User: The target is small ribosomal subunit protein bS16 from Chlamydiota.

Target sequence: MALRIRLRKQGRKNSPFYRLVLVDSKERRDGKYVEALGWYNPLEEGENNFSVEGARVNHWLGHGAELSEKAEALVARASPEVIKKFREHQLAQQDKRRQKRRAAKKAKA

Starting binder: SIEAIQRRLRELKREMGRLKERAERLGFRDLARRLENAQGNIEMWALLEGPTATEADWAEFERIMRERYERIRAEFERRAAAQ

Computed backbone of the complex, before any changes:
């Protein structure tokens, strides 16, 4: 299954609210989600106008879940260490793919 | 205009940053955290709400964030004067 972490907008027109959710990419609509991972209330004042389950996010990213750009921005605020690890892993995967392609090309020569 | 509001919000974010640094130097960690959160909220609004927000939406957001900054600054000045 292709799992994805994203922000789902909820709330009213003048009182927006977002949920950070893990979804199966097969679920096309605003239906079910696999796990609630946090929330964000952009107009709320205070120290806690967002909440992110950093350990749960890290767990799912370690199992290959995708992370949307908007969700990444929220997680970066809440759990920067999780995003640092995620980005390092992505760079390592890119380097592996490049080395694999270069090795395959060289073997054909 | 939306562009003028965006410019003023960028300036406000910089003001928040400068006051945050002053709060850190004086040991006002709670105020520094509130300022950091406010800076982040400006960035997140622009990303999440900004693309579809009307000028009225932007103006209301600016009013909210400026009022929040002024309350934090007033608390900062009061605590700094009491030392």
């Amino acid at each position: 299954m292709a799992l994805r972490i994203r922000l789902r907008k909820q709330g009213r027109k003048n009182s927006p609210f977002y949920r950070l959710v893990l979804v199966d990419s097969k679920e096309r609509r605003d239906g079910k989600y696999v796990e609630a991972l946090g929330w964000y209330n952009p107009l709320e004042e205070g120290e806690n106008n967002f909440s992110v389950e950093g350990a749960r996010v890290n767990h799912w990213l370690g199992h290959g879940a995708e992370l949307s750009e908007k969700a990444e921005a929220l997680v970066a605020r809440a759990s920067p260490e999780v995003i640092k690890k995620f980005r390092e892993h992505q760079l390592a995967q890119q380097d592996k793919r490049r080395q694999k392609r270069r090795a395959a090309k060289k073997a054909k020569a | 205009s939306i562009e003028a509001i965006q410019r003023r919000l960028r300036e406000l974010k910089r003001e928040m940053g400068r006051l945050k640094e002053r709060a850190e130097r004086l040991g006002f960690r709670d105020l520094a955290r509130r300022l950091e959160n406010a800076q982040g909220n400006i960035e997140m609004w622009a990303l999440l709400e900004g693309p579809t927000a009307t000028e009225a939406d932007w103006a209301e957001f600016e009013r909210i964030m400026r009022e929040r900054y002024e309350r934090i600054r007033a608390e900062f000045e009061r605590r700094a004067a009491a030392q």

Advisor: All structures and binding outcomes here are predictions from modelled interfaces, not measurements.

User: In the binder, N37's backbone hydrogen-bonds to target R77, E49 contacts target K9, P16 and Y18, and R68 reaches target L43, E44 and E45. What does N37V+E49H+R68M do?

Advisor: Predicted binding is reduced. V37 rests against target N49, H49 keeps the Y18 hydrogen bond but loses the K9 salt bridge, and M68 retains only E45. Lost polar contacts probably matter, though no single edit can be blamed.

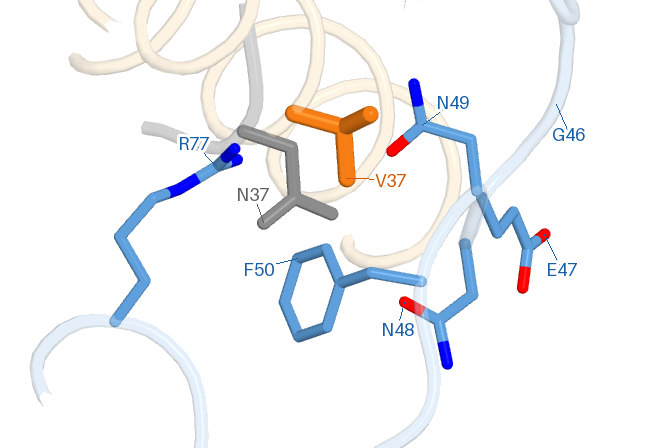
N37V near target N49 and R77, with the old side chain gray, the new one orange and target residues blue. Each close-up shows one of several predicted models, with close polar atoms joined by dashes; the text follows the consensus of the predictions, so the two can differ.

User: And R33E+N41Q+F61M? R33 lies against target E47, N41 hydrogen-bonds to target Y40, N49 and the P42 backbone, and F61 grazes target P42 and L43.

Advisor: This mutant has reduced predicted binding. E33 puts a negative charge beside target E47, and the longer Q41 bonds to the target's P42 and E44 backbone, giving up Y40 and N49. Either could be costly.

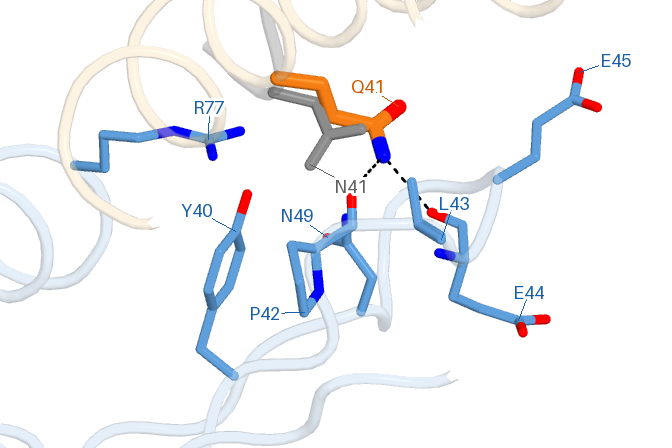
N41Q with target Y40, P42, E44 and N49.

User: M44, on the binder's second helix, sits among target Y40, A73, L74 and R77. How does M44Y fare?

Advisor: Predicted binding is sharply reduced, and no reliable complex emerges. Flexible methionine can mould itself to this largely nonpolar patch, whereas a rigid tyrosine ring probably cannot fit.

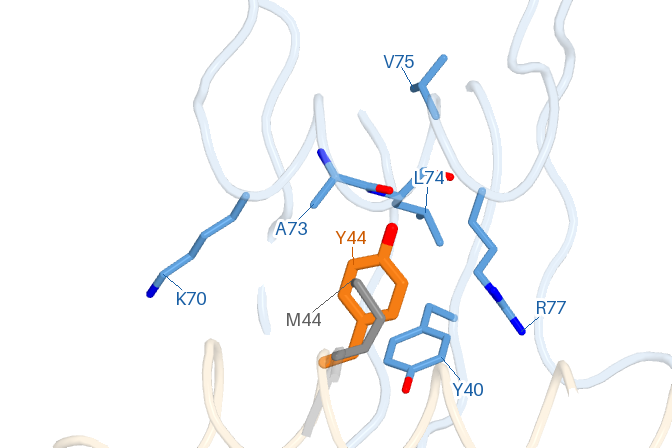
M44Y among target Y40, A73, L74 and R77.

User: What about N37H+W45F+E49K? N37 bonds to target R77, W45 skims target Y40, P42 and L43, and E49 pairs with target K9.

Advisor: Predicted binding is greatly reduced, leaving the binder's placement uncertain. Lysine facing target K9 would turn attraction into repulsion, a plausible cause that this mutant doesn't isolate.

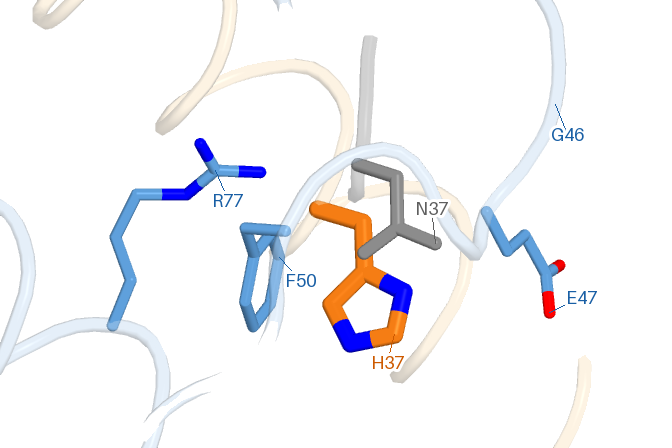
N37H near target E47 and R77.

User: L47 leans on target K70. What happens with L47E?

Advisor: It reduces predicted binding. Despite its opposite charge, the glutamate hardly reaches K70, and binder R34 loses its salt bridge to target E45. Leucine probably serves by covering the lysine's hydrocarbon stem.

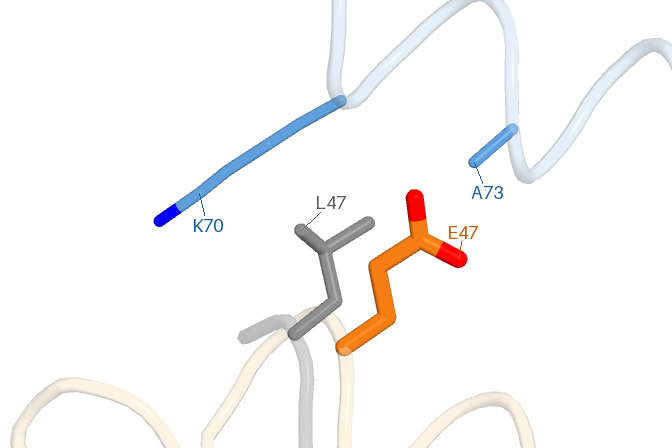
L47E beside target K70 and A73.

User: And W45F alone, where the tryptophan only brushes target Y40, P42 and L43?

Advisor: Predicted binding is essentially unchanged. Phenylalanine brushes the same residues, so the larger ring seems dispensable. The salt bridge from binder R34 disappears here too, without evident cost. The starting design remains the running best.

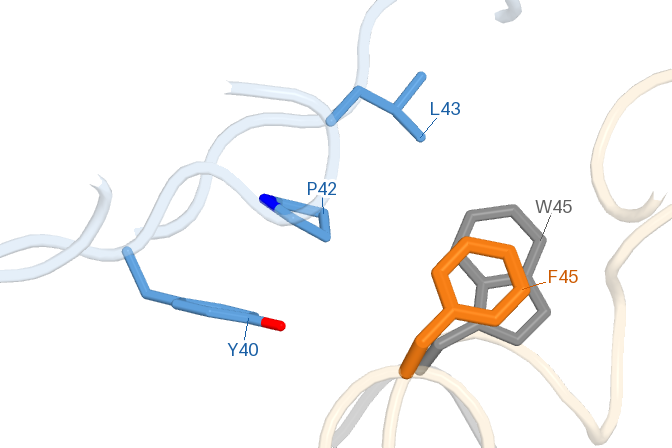
W45F with target Y40, P42 and L43.

User: G40 is just within reach of target R77, L47 touches target K70, and I64 grazes target L43. What comes of G40K+L47F+I64A?

Advisor: The result is reduced predicted binding. Yet F47 spreads across target E69, K70 and A73, and K40 meets target R77, while A64 still grazes L43. Neighbouring positive charges may offset the added packing, but the contacts don't settle it.

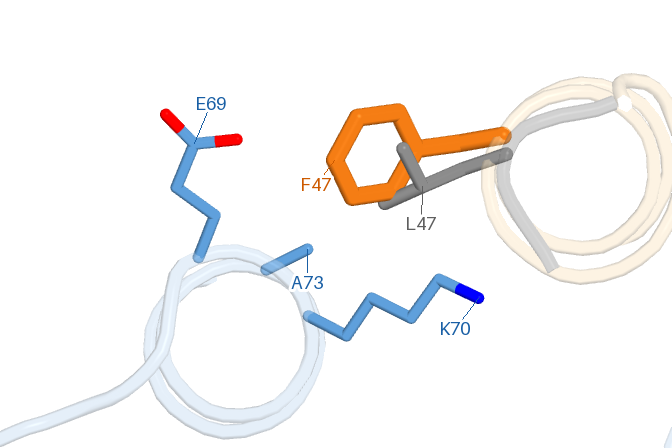
L47F against target E69, K70 and A73.

User: How about G40R+E49R+R71K? G40 lies near target R77, while E49 and R71 form salt bridges with target K9 and E45, respectively.

Advisor: Predicted binding is heavily reduced, with no dependable model of the complex. The new arginines would approach target R77 and K9, so repulsion is a reasonable guess.

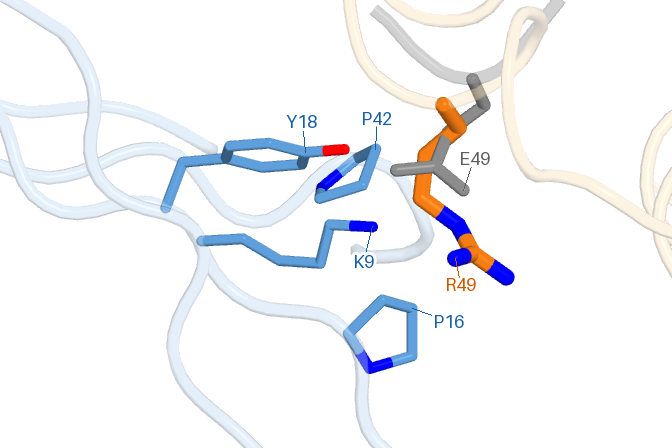
E49R near target K9, P16 and Y18.

User: R33 touches target E47, M44 fills the patch by target Y40 and L74, and L47 covers target K70. What does R33K+M44Y+L47S give?

Advisor: A large reduction in predicted binding, and no trustworthy arrangement of the chains. M44Y did this alone, so it may be explanation enough.

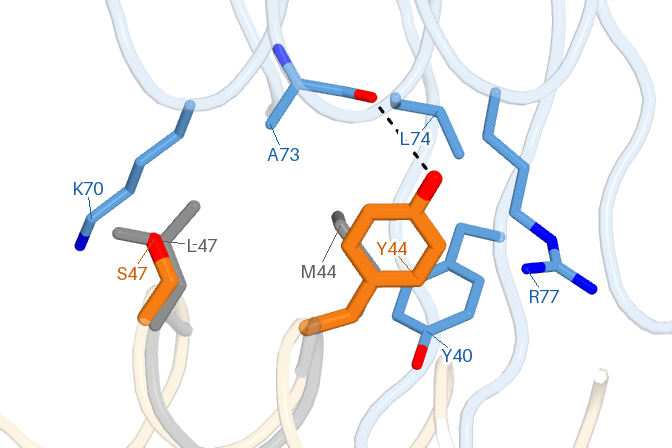
M44Y and L47S near target Y40, K70, A73, L74 and R77.

User: And N41R+E49H+R68E? N41 bonds to target Y40 and N49, E49 to target K9 and Y18, and R68 to the target backbone beside E45.

Advisor: Predicted binding is strongly reduced, and the docking is uncertain. R41 would crowd toward target R77 and E68 would face the acidic loop, so like charges may clash at both places.

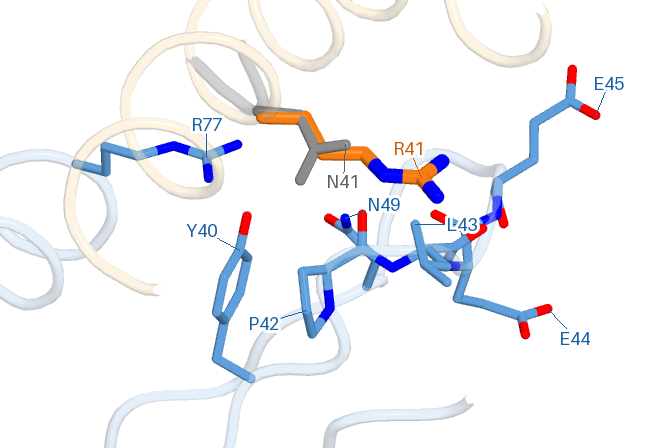
N41R laid onto the earlier design's pose, near target Y40, N49 and R77.

User: L48 nestles among target L7, Y18, Y40 and K70. What is the effect of L48R?

Advisor: Predicted binding is drastically reduced, with no convincing bound structure. Arginine would likely bury a charge in a hydrophobic pocket, right beside the positive K70.

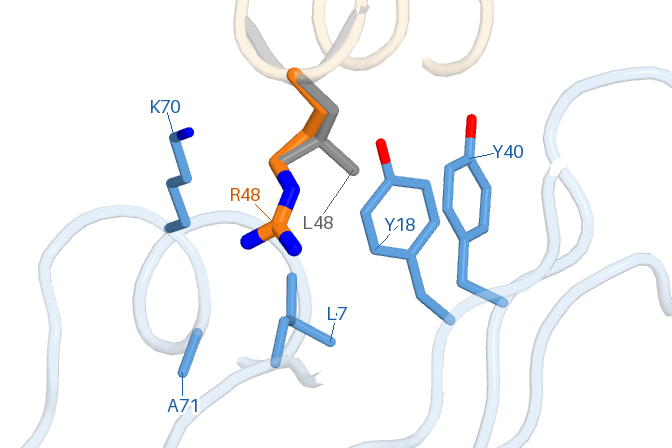
L48R laid onto the earlier design's pose, among target L7, Y18, Y40 and K70.

User: What about N41D? The asparagine hydrogen-bonds to target Y40, N49 and the P42 backbone.

Advisor: Predicted binding is greatly improved, making this the running best. Aspartate keeps the Y40 and N49 bonds and trades the P42 bond for a salt bridge with target R77. It probably succeeds by adding a complementary charge at nearly the same size.

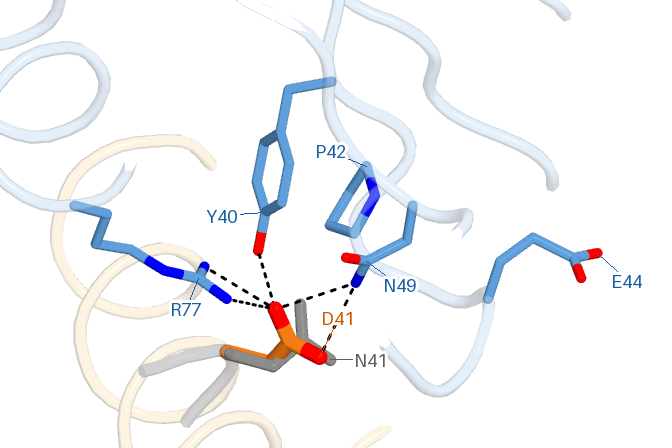
N41D with target Y40, N49 and R77.

User: Building on that, what does T54D+D57E+E60Q do? These residues, in a binder loop and the third helix, have no lasting target contacts.

Advisor: It improves predicted binding and becomes the running best, with N41D retained. D54 forms a salt bridge with target K13, E57 lies against that lysine, and Q60 grazes target N14. Engaging this basic loop likely helps, though the credit can't be divided.

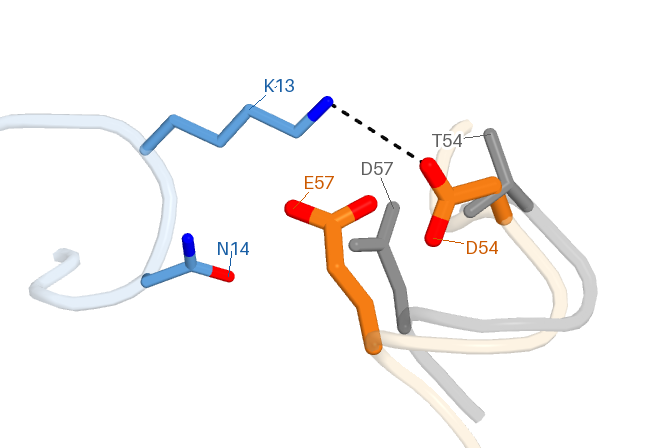
T54D and D57E beside target K13 and N14.

User: How does L48R behave in this background? L48 touches target L7, Y18, Y40 and K70, and its backbone bonds to Y18.

Advisor: Again predicted binding is severely reduced, and the complex can't be modelled reliably. The added salt bridges apparently cannot compensate for a charge in this pocket.

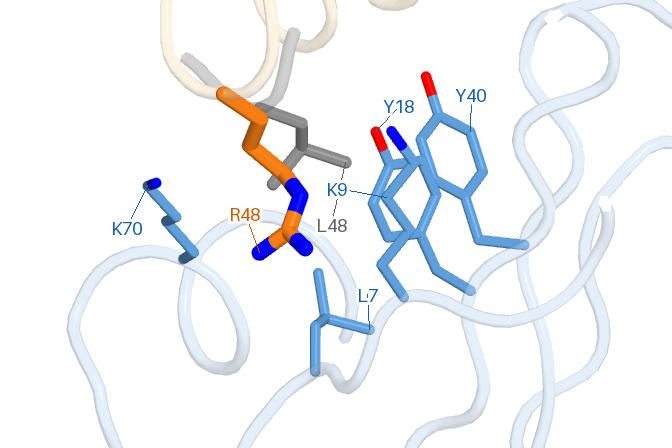
L48R among target L7, Y18, Y40 and K70.

User: And D41N+R68M+I72W? D41 bonds to target Y40, N49 and R77, R68 contacts target E45 and the L43 backbone, and I72 skims E45.

Advisor: Predicted binding is reduced. N41 recovers the target P42 bond but loses the R77 salt bridge, M68 drops the L43 bond, and W72 settles on target G46. Undoing N41D is the likeliest cause.

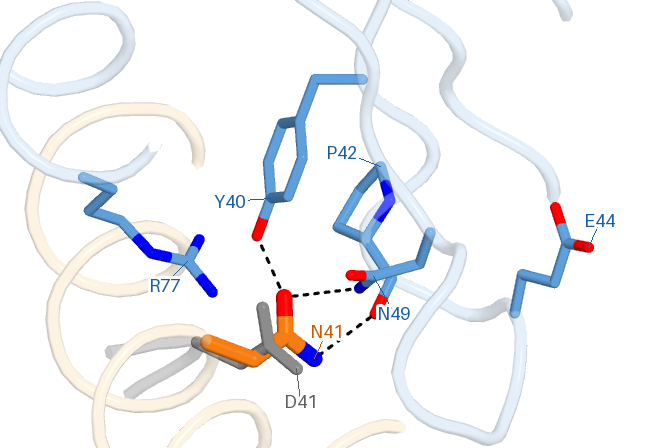
D41N with target Y40, P42, N49 and R77.

User: R68 bonds to the backbone of target L43 and rests on target E45. What does R68Q do?

Advisor: It leaves predicted binding about unchanged, so the running best stays. Glutamine keeps the E45 contact without the backbone bond, suggesting that bond contributes little.

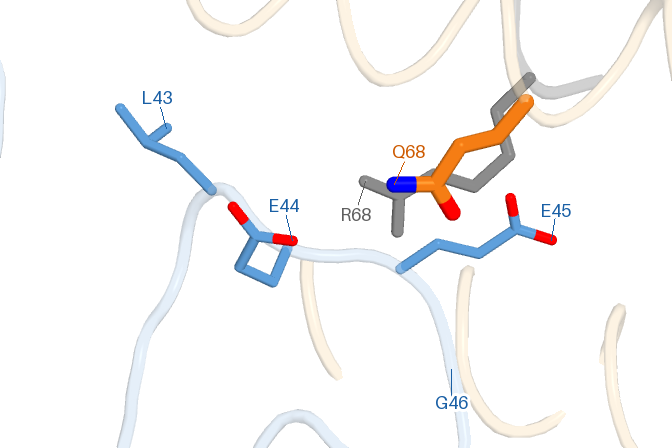
R68Q beside target L43, E44 and E45.

User: What about R71I, where the arginine forms a salt bridge with target E45?

Advisor: Predicted binding is effectively unchanged, and the edit isn't kept. Isoleucine makes no sustained target contact. The bridge may be worth little because water competes for it, or because binder R34 also pairs with E45.

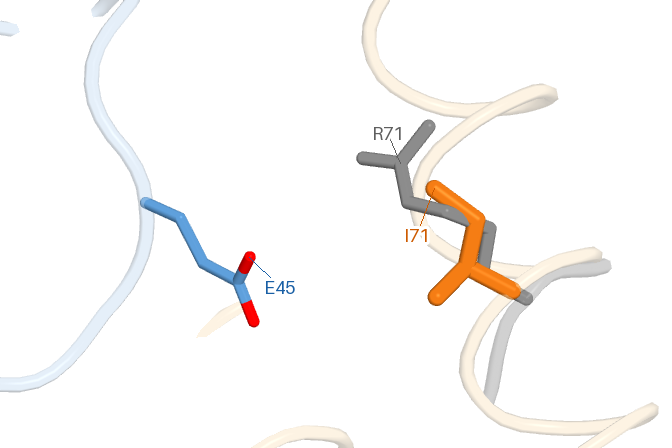
R71I near target E45.

User: D41 hydrogen-bonds to target Y40 and N49 and pairs with target R77. How does D41T compare?

Advisor: With threonine, predicted binding is reduced. It touches target P42 and still bonds to N49, but loses Y40 and R77, probably because it is neutral and has less reach.

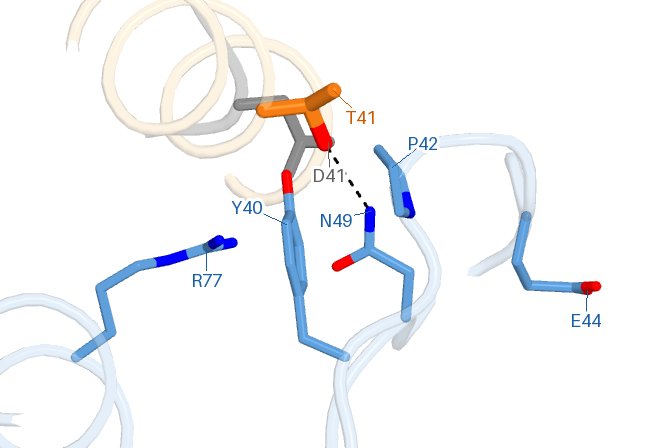
D41T with target Y40, P42, N49 and R77.

User: Which design is best overall?

Advisor: The one carrying N41D+T54D+D57E+E60Q, whose predicted binding is greatly improved over the start, with a confidently modelled interface.

Final binder: SIEAIQRRLRELKREMGRLKERAERLGFRDLARRLENAQGDIEMWALLEGPTADEAEWAQFERIMRERYERIRAEFERRAAAQ

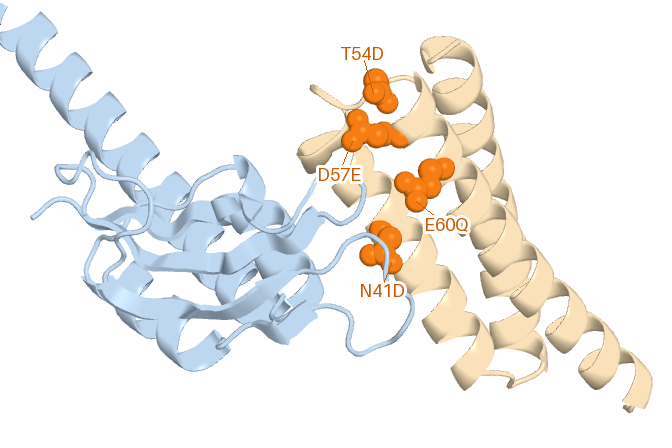
The final complex, with the target pale blue, the binder pale orange and side chains that differ from the start as orange spheres.

User: What does this target want from a binder?

Advisor: The predictions favor a nonpolar centre on the binder's second helix: flexible M44 against target Y40, A73, L74 and R77, L48 in the pocket of target L7, Y18, Y40 and K70, and L47 over K70. Avoid tyrosine at 44, arginine at 48 and glutamate at 47.

Around that centre, they favor acidic side chains facing the target's basic ones. The clearest case is binder D41, short and charged, which reaches target Y40, N49 and R77. Binder E49 at target K9, and D54 and E57 at target K13, fit the pattern, though their evidence comes from combined edits.

Binder positions 45, 68 and 71 tolerate phenylalanine, glutamine and isoleucine, respectively, without predicted gain. Mutants placing positive charge near target K9 or R77, or negative charge near target E45 or E47, all have reduced predicted binding, so those pairings are best avoided, although none is tested alone.